Fitting a helical minibinder to a YhcG N-terminal domain

This site on a bacterial YhcG N-terminal domain-containing protein mixes aromatic and aliphatic side chains with arginines and a partly polar loop. A binder has to cover the greasy groups without taking water away from the polar ones, unless it offers them a partner in return.

Target sequence: MKKEEANKDEQFYTEIRQIIETARNNAIRSVDFSRVQMYWLLGKRIFEEEQQGKDRADYGAYLIRNLAEELTPLYGSGFSVRQLEQSRRFYRMYPIANALRSQLNWTQYRLLIQKK

Starting minibinder, 72 residues: SEMGEDALTLLLIVVGAFRIKLHLVKSPEIKRELREAFDRSEEIEAAPEIDVEAADSAFHRIMNLMRRAKNE

Modelled complex:
Amino acid sequence: MKKEEANKDEQFYTEIRQIIETARNNAIRSVDFSRVQMYWLLGKRIFEEEQQGKDRADYGAYLIRNLAEELTPLYGSGFSVRQLEQSRRFYRMYPIANALRSQLNWTQYRLLIQKK
Amino acid sequence: SEMGEDALTLLLIVVGAFRIKLHLVKSPEIKRELREAFDRSEEIEAAPEIDVEAADSAFHRIMNLMRRAKNE
């Protein structure tokens, strides 16, 4: 019983770390766009976890605070409470599950060609 | 407004994504301009109200600088 709840929490933090590690590996081989994708995926996973704790007041703030405390020693800056909150908002702006690459590429493409 | 919050969110996402790579930028001029843009982004975030035009301008500046840095 205790093991199942600890295993669930451990799974959540493992999935978060895996998202970060994948982006770090991709960034070695590509332009910095993969960290933008990382923040979208982090936001998605945080939002999904919040939905599971929906009946608990302030669960989202608790979740994000704990994540920032966990991730900063492991991965450095870029995972503050504010950054994770913005990542969650970023996902909410583009919530279509099958459009990750298309939405990120469209946003980058649109903004990069916006000259003149 | 929601448009202002969206602009700020996009700005802070790209700041977070690219700040860690600032030390890898070879051009001293691009590095200086990126540092200035990141500093400006901090001012925009700290302001009591969201300046939508400033946030959008800072976002485009960072994206253009990162594209230039990659081509070097």

Nothing here is measured: every structure and outcome comes from a structure prediction model.

At the start, the binder's first helix supplies most of the interface, running from target Arg89 and Met93, past Phe90 and Tyr39, to the target loop around Asp32. Each variant is made from, and compared with, the best design so far, called the incumbent.

Variant 1. Ala17 to Val, in the binder's first helix, lowers predicted affinity. Alanine rests against target Arg35, Val36 and Tyr39, whereas with valine the model cannot place the binder reliably. Two extra methyl groups may be too much for the helix as it currently sits. The starting design remains the incumbent.

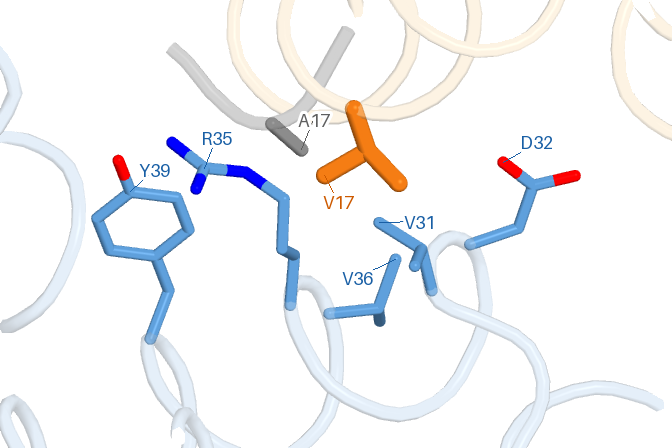
Binder Ala17 to Val beside target Arg35, Val36 and Tyr39, with the old side chain in gray, the new one in orange and target residues in blue. Here and below, any dashes link polar atoms that lie close in one sampled model; the text follows the consensus of the predictions, so the two can differ.

Variant 2. With Lys21 to Gln, further along the same helix, computed binding goes up sharply. Lysine simply lies against target Asp32, but glutamine hydrogen-bonds to that residue's backbone. Binder Leu24 also gains contact with target Ser30, while binder Lys70 leaves target Val31. A neutral amide matched to the loop's backbone seems more useful here than a positive charge near an acid. This variant becomes the incumbent.

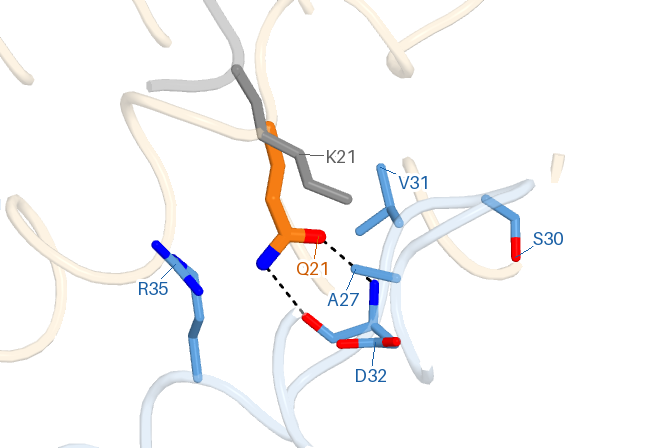
Binder Lys21 to Gln, with target Ser30, Val31, Asp32 and Arg35.

Variant 3. Ala17 to Val, now alongside Gln21, is far inferior by the score. Alanine's fit against target Arg35, Val36 and Tyr39 again gives way to an uncertain placement. The new hydrogen bond one turn away apparently does not help this arrangement accept a branched side chain, and the mutation is dropped.

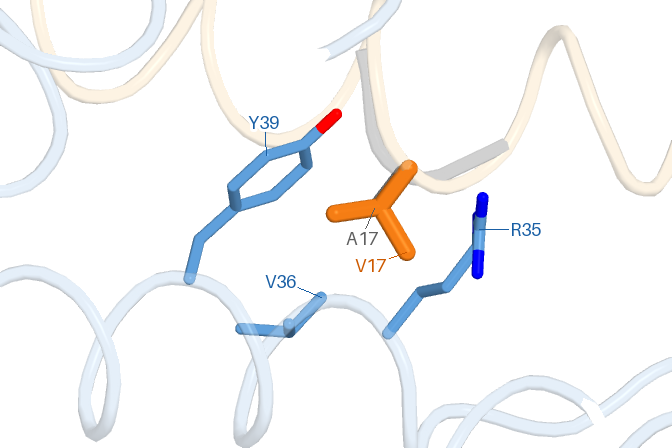
Binder Ala17 to Val, laid onto the incumbent's pose near target Arg35, Val36 and Tyr39.

Variant 4. Thr9 to Asp, in the first helix, is predicted to weaken binding greatly. Threonine hydrogen-bonds to target Gln86 and Arg89 and also touches Phe90 and Met93. Aspartate might look like a natural partner for the arginine, yet no dependable complex emerges. One plausible reason is the cost of burying a carboxylate beside nonpolar side chains. The incumbent stands.

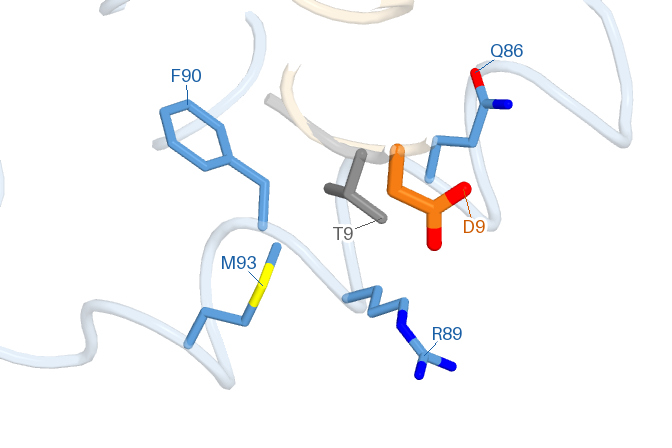
Binder Thr9 to Asp among target Gln86, Arg89, Phe90 and Met93.

Variant 5. Ile13 to Val, midway along the first helix, leaves predicted affinity about the same. Valine keeps the contacts with target Tyr39, Gln86 and Phe90, losing only Ser87. The shorter branched side chain probably covers enough of the aromatic patch, but it brings no advantage, so Ile13 stays.

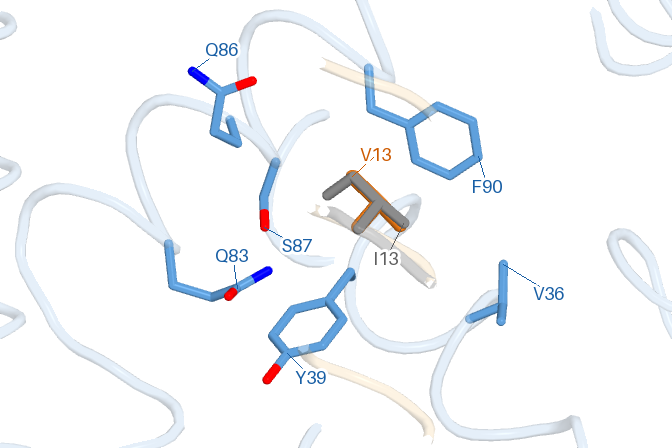
Binder Ile13 to Val, with target Tyr39, Gln86, Ser87 and Phe90.

Variant 6. Ala17 to Trp and Gln21 to His in the first helix come with Asn64 to Leu and Ala69 to Met in the third. Computed binding goes down steeply. In the incumbent, Asn64 has no steady target partner and Ala69 only grazes target Val31; the variant has no trustworthy placement. Crowding at binder position 17 and loss of the hydrogen bond to target Asp32 are reasonable suspects, though neither is isolated. All four mutations are discarded.

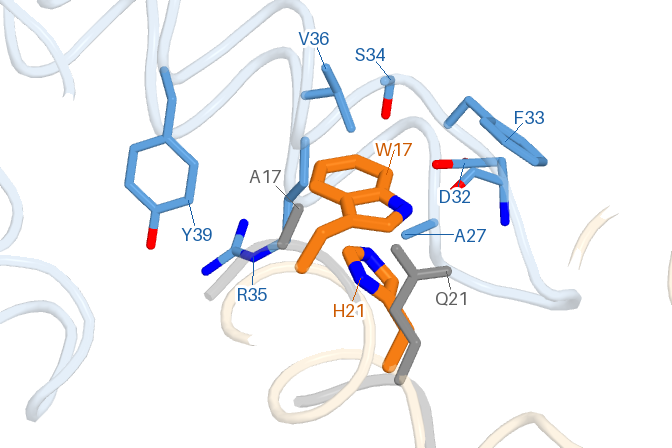
Binder Ala17 to Trp and Gln21 to His, laid onto the incumbent's pose near target Asp32, Arg35, Val36 and Tyr39.

Variant 7. Leu10 to Phe, Leu12 to Val and Leu24 to Phe in the first helix, with Arg67 to Tyr in the third, make predicted affinity fall a long way. Beforehand, binder Leu10 meets target Phe90 and Met93, Leu12 meets target Gln86, and Leu24 meets target Ser30, while Arg67 skims target Phe33 and Asn105. Afterwards the docking is uncertain. Reshaping three packed leucines may spoil the fit, but no single mutation can be blamed, and none is kept.

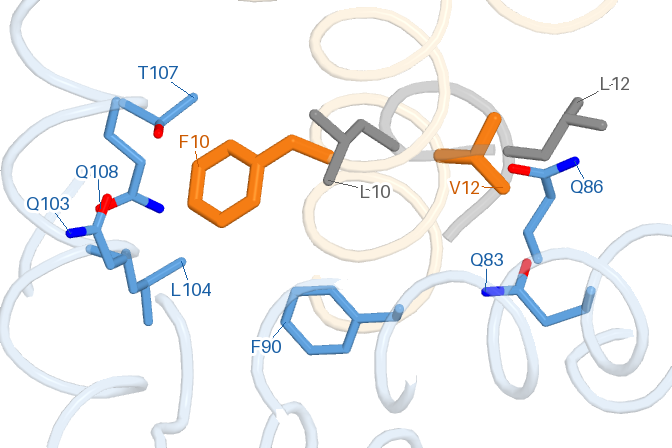
Binder Leu10 to Phe and Leu12 to Val, with target residues including Gln83, Gln86 and Phe90.

Variant 8. Val25 to Ile, in a binder loop, is about level by the score. Both side chains only brush target Val31, so the added carbon presumably finds little to cover. The incumbent keeps valine.

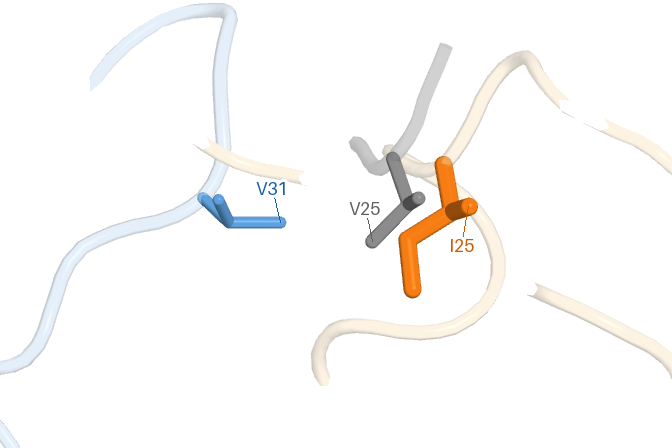
Binder Val25 to Ile next to target Val31.

Variant 9. Leu12 to Ile, in the first helix, is predicted to strengthen binding. Both isomers lie against target Gln86, and the differences appear elsewhere. Binder Glu5 gains a backbone hydrogen bond with target Arg89, binder Gln21 and Lys70 settle against target Val31, and binder Glu45 loses its salt bridge to target Arg82. Moving the branch nearer the backbone may subtly adjust how the helix sits. Ile12 is carried forward.

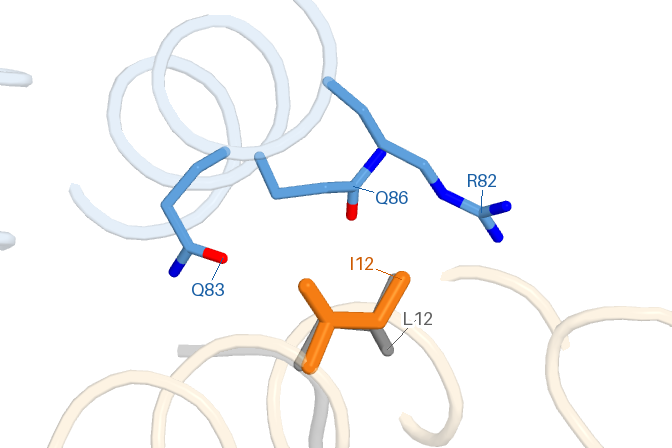
Binder Leu12 to Ile beside target Arg82, Gln83 and Gln86.

Variant 10. On mutating binder Gln21 to Val, predicted affinity falls sharply. In the incumbent, this glutamine touches target Val31 and hydrogen-bonds to both the backbone and side chain of target Asp32. Valine is shorter, its side chain cannot hydrogen-bond, and it yields no convincing complex. This supports the idea that the amide anchors the helix to the loop, and Gln21 stays.

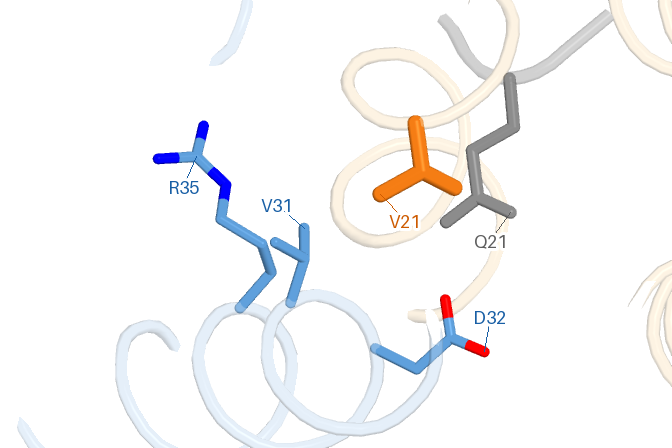
Binder Gln21 to Val, with target Val31, Asp32 and Arg35.

Variant 11. Ile20 to Glu, in the first helix, leaves computed binding essentially unchanged. Packing against target Arg35 becomes a salt bridge to it. Binder Phe59 also reaches target Trp106, while binder Gln21 and Lys70 lose target Val31. The ion pair may only repay the lost packing and the cost of shedding water. Ile20 is retained.

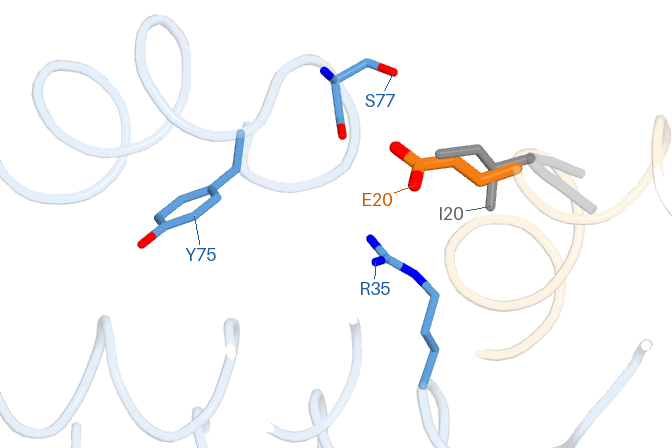
Binder Ile20 to Glu near target Arg35, Tyr75 and Ser77.

Variant 12. Thr9 to Ala, Leu10 to Ala and Ala17 to Val in the first helix are combined with Met63 to Trp in the third. Predicted affinity rises, and the binder shifts on the target. Ala9 still touches target Gln86 and Arg89, without threonine's hydrogen bonds. Ala10 keeps target Phe90 and trades Met93 for Tyr94. Val17 now fits against target Arg35, Val36 and Tyr39, while Trp63 extends methionine's contact with target Phe33 to Val36 and Leu100. Binder Glu2 gains salt bridges to target Arg89 and Arg92, binder Glu5 exchanges its polar bonds to Arg89 for packing, and binder Ile12 leaves target Gln86. The smaller residues at 9 and 10 may let the helix reseat and accept a valine that it twice rejects as a lone mutation, although the credit cannot be divided. All four enter the incumbent.

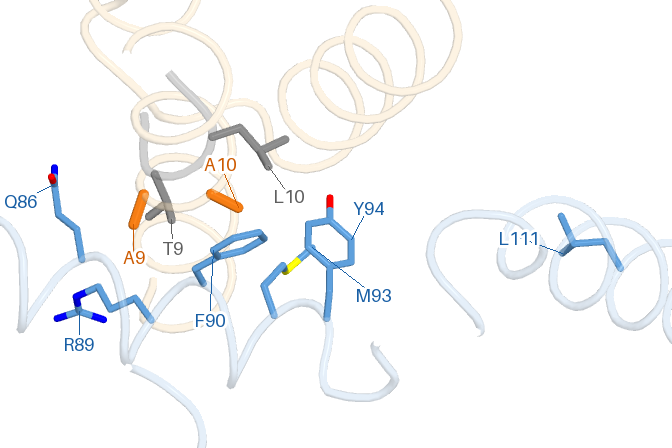
Binder Thr9 to Ala and Leu10 to Ala, with target Gln86, Arg89, Phe90, Met93 and Tyr94.

Variant 13. Ala9 to Gly, Ile13 to Phe and Leu24 to Arg in the first helix, plus Met66 to Phe in the third, give a design far inferior by the score. Gly9 loses target Gln86 and hardly reaches Arg89, while both phenylalanines keep their predecessors' partners. Where Leu24 lies on target Arg29 and Ser30, Arg24 touches target Ser30 and Val31 and hydrogen-bonds to the backbones of Ile28 and Ser30. Binder Ala10 gains target Met93, but binder Glu2 and Glu5 lose contacts with target Arg89, and binder Val14 leaves target Val36. Glycine may loosen the helix, or Phe13 may push it outward; the causes are not separated. The incumbent stands.

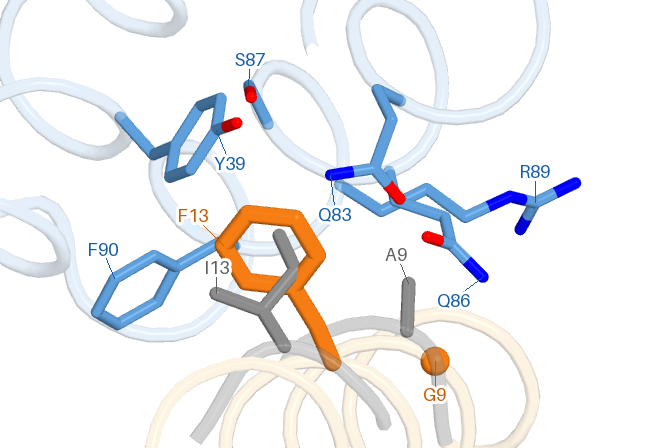
Binder Ile13 to Phe and Ala9 to Gly among target Tyr39, Gln86, Arg89 and Phe90.

Variant 14. Binder Val17 to Ile is predicted to weaken binding severely. Valine nestles against target Arg35, Val36 and Tyr39, but with one more carbon the model finds no reliable placement. Even after the shift, this spot appears to have a strict size limit. Val17 stays.

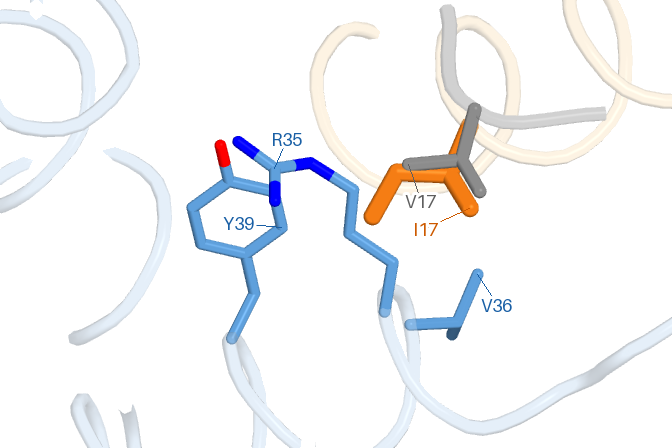
Binder Val17 to Ile, laid onto the incumbent's pose beside target Arg35, Val36 and Tyr39.

Variant 15. With Trp63 to Leu, in the third helix, predicted affinity holds roughly steady. Tryptophan spans target Phe33, Val36 and Leu100, whereas leucine scarcely meets Phe33, and binder Arg67 loses that residue too. The contacts do not explain why this costs so little, but the result suggests that tryptophan is not essential to the gain in variant 12. The incumbent keeps Trp63.

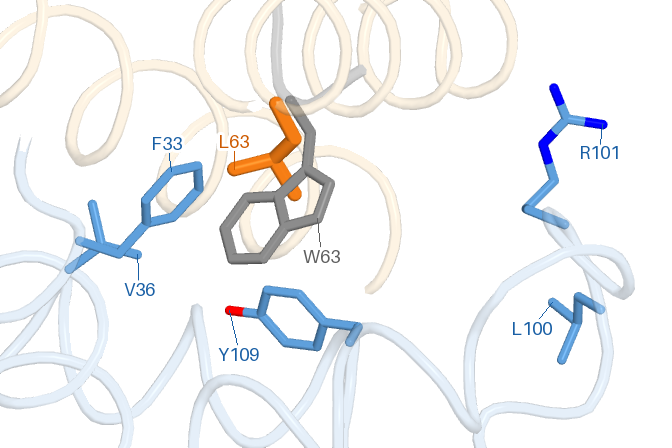
Binder Trp63 to Leu, with target Phe33, Val36 and Leu100.

Variant 16. After Asp6 to Lys, early in the first helix, computed binding goes down heavily. Aspartate forms salt bridges with target Arg89 and Arg92 and rests against Met93. Lysine leaves the binder without a credible position, most likely because it replaces attraction to both arginines with repulsion. Asp6 is retained.

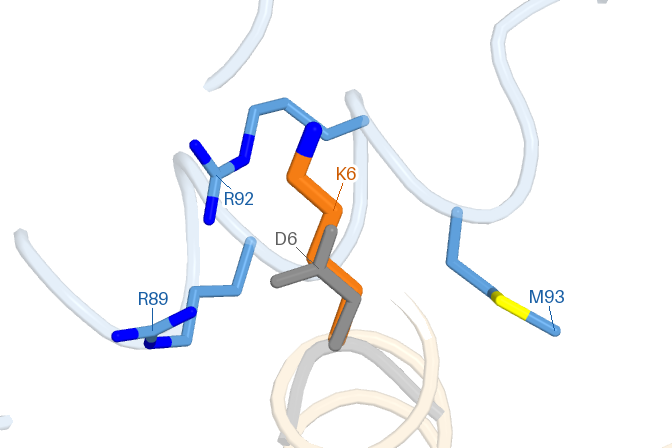
Binder Asp6 to Lys, laid onto the incumbent's pose near target Arg89, Arg92 and Met93.

Variant 17. Phe18 to Ile, in the first helix, brings a large fall in predicted affinity. The ring lies against target Phe33 and Val36, while isoleucine makes no lasting target contact, and binder Met66 also loses target Val31. Being hydrophobic seems insufficient here without the ring's reach and flat shape. The incumbent is unchanged.

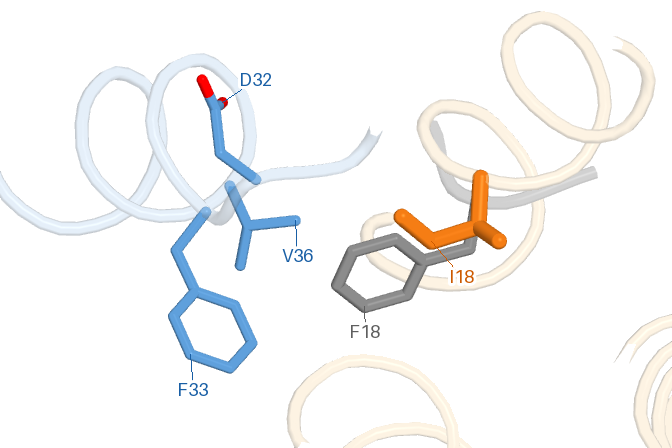
Binder Phe18 to Ile beside target Asp32, Phe33 and Val36.

The best design overall is variant 12, which is far superior to the start by the score. It carries Thr9 to Ala, Leu10 to Ala, Leu12 to Ile, Ala17 to Val, Lys21 to Gln and Met63 to Trp.

Final sequence: SEMGEDALAALIIVVGVFRIQLHLVKSPEIKRELREAFDRSEEIEAAPEIDVEAADSAFHRIWNLMRRAKNE

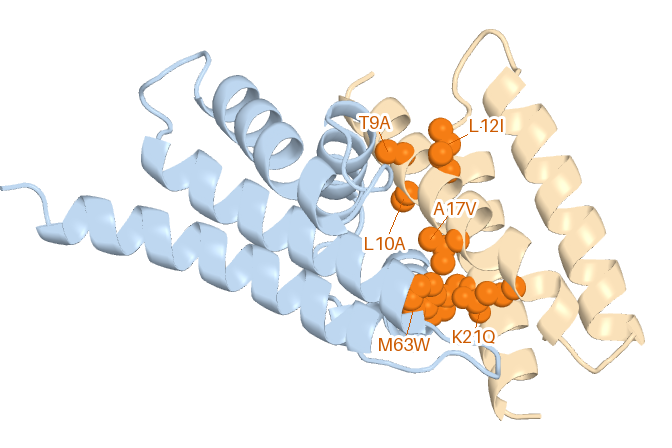
The whole final complex, with the target in pale blue, the binder in pale orange and the side chains that differ from the start as orange spheres.

Against this target, the predictions favor a first helix with a closely fitted nonpolar middle and a polar anchor at each end. At one end, binder Asp6, joined by Glu2, offers negative charge to target Arg89 and Arg92. At the other, the amide of binder Gln21 hydrogen-bonds to the backbone of target Asp32. Between them, the favored binder has Ile or Val at 13 against target Tyr39 and Phe90, and an aromatic ring at 18 against target Phe33 and Val36. Isoleucine is preferred to leucine at binder position 12, perhaps through an indirect effect.

Binder position 17 calls for a small side chain, with valine favored only in the shifted arrangement that comes with Ala9, Ala10 and Trp63. The third helix adds coverage around target Phe33, Tyr94 and Leu100, though leucine serves about as well as tryptophan at binder position 63. Binder positions 20 and 25 also tolerate the substitutions tried. On the binder, the predictions argue against a positive charge at 6, a carboxylate at 9, anything larger than valine at 17, and a short branched aliphatic side chain in place of the ring at 18 or the amide at 21.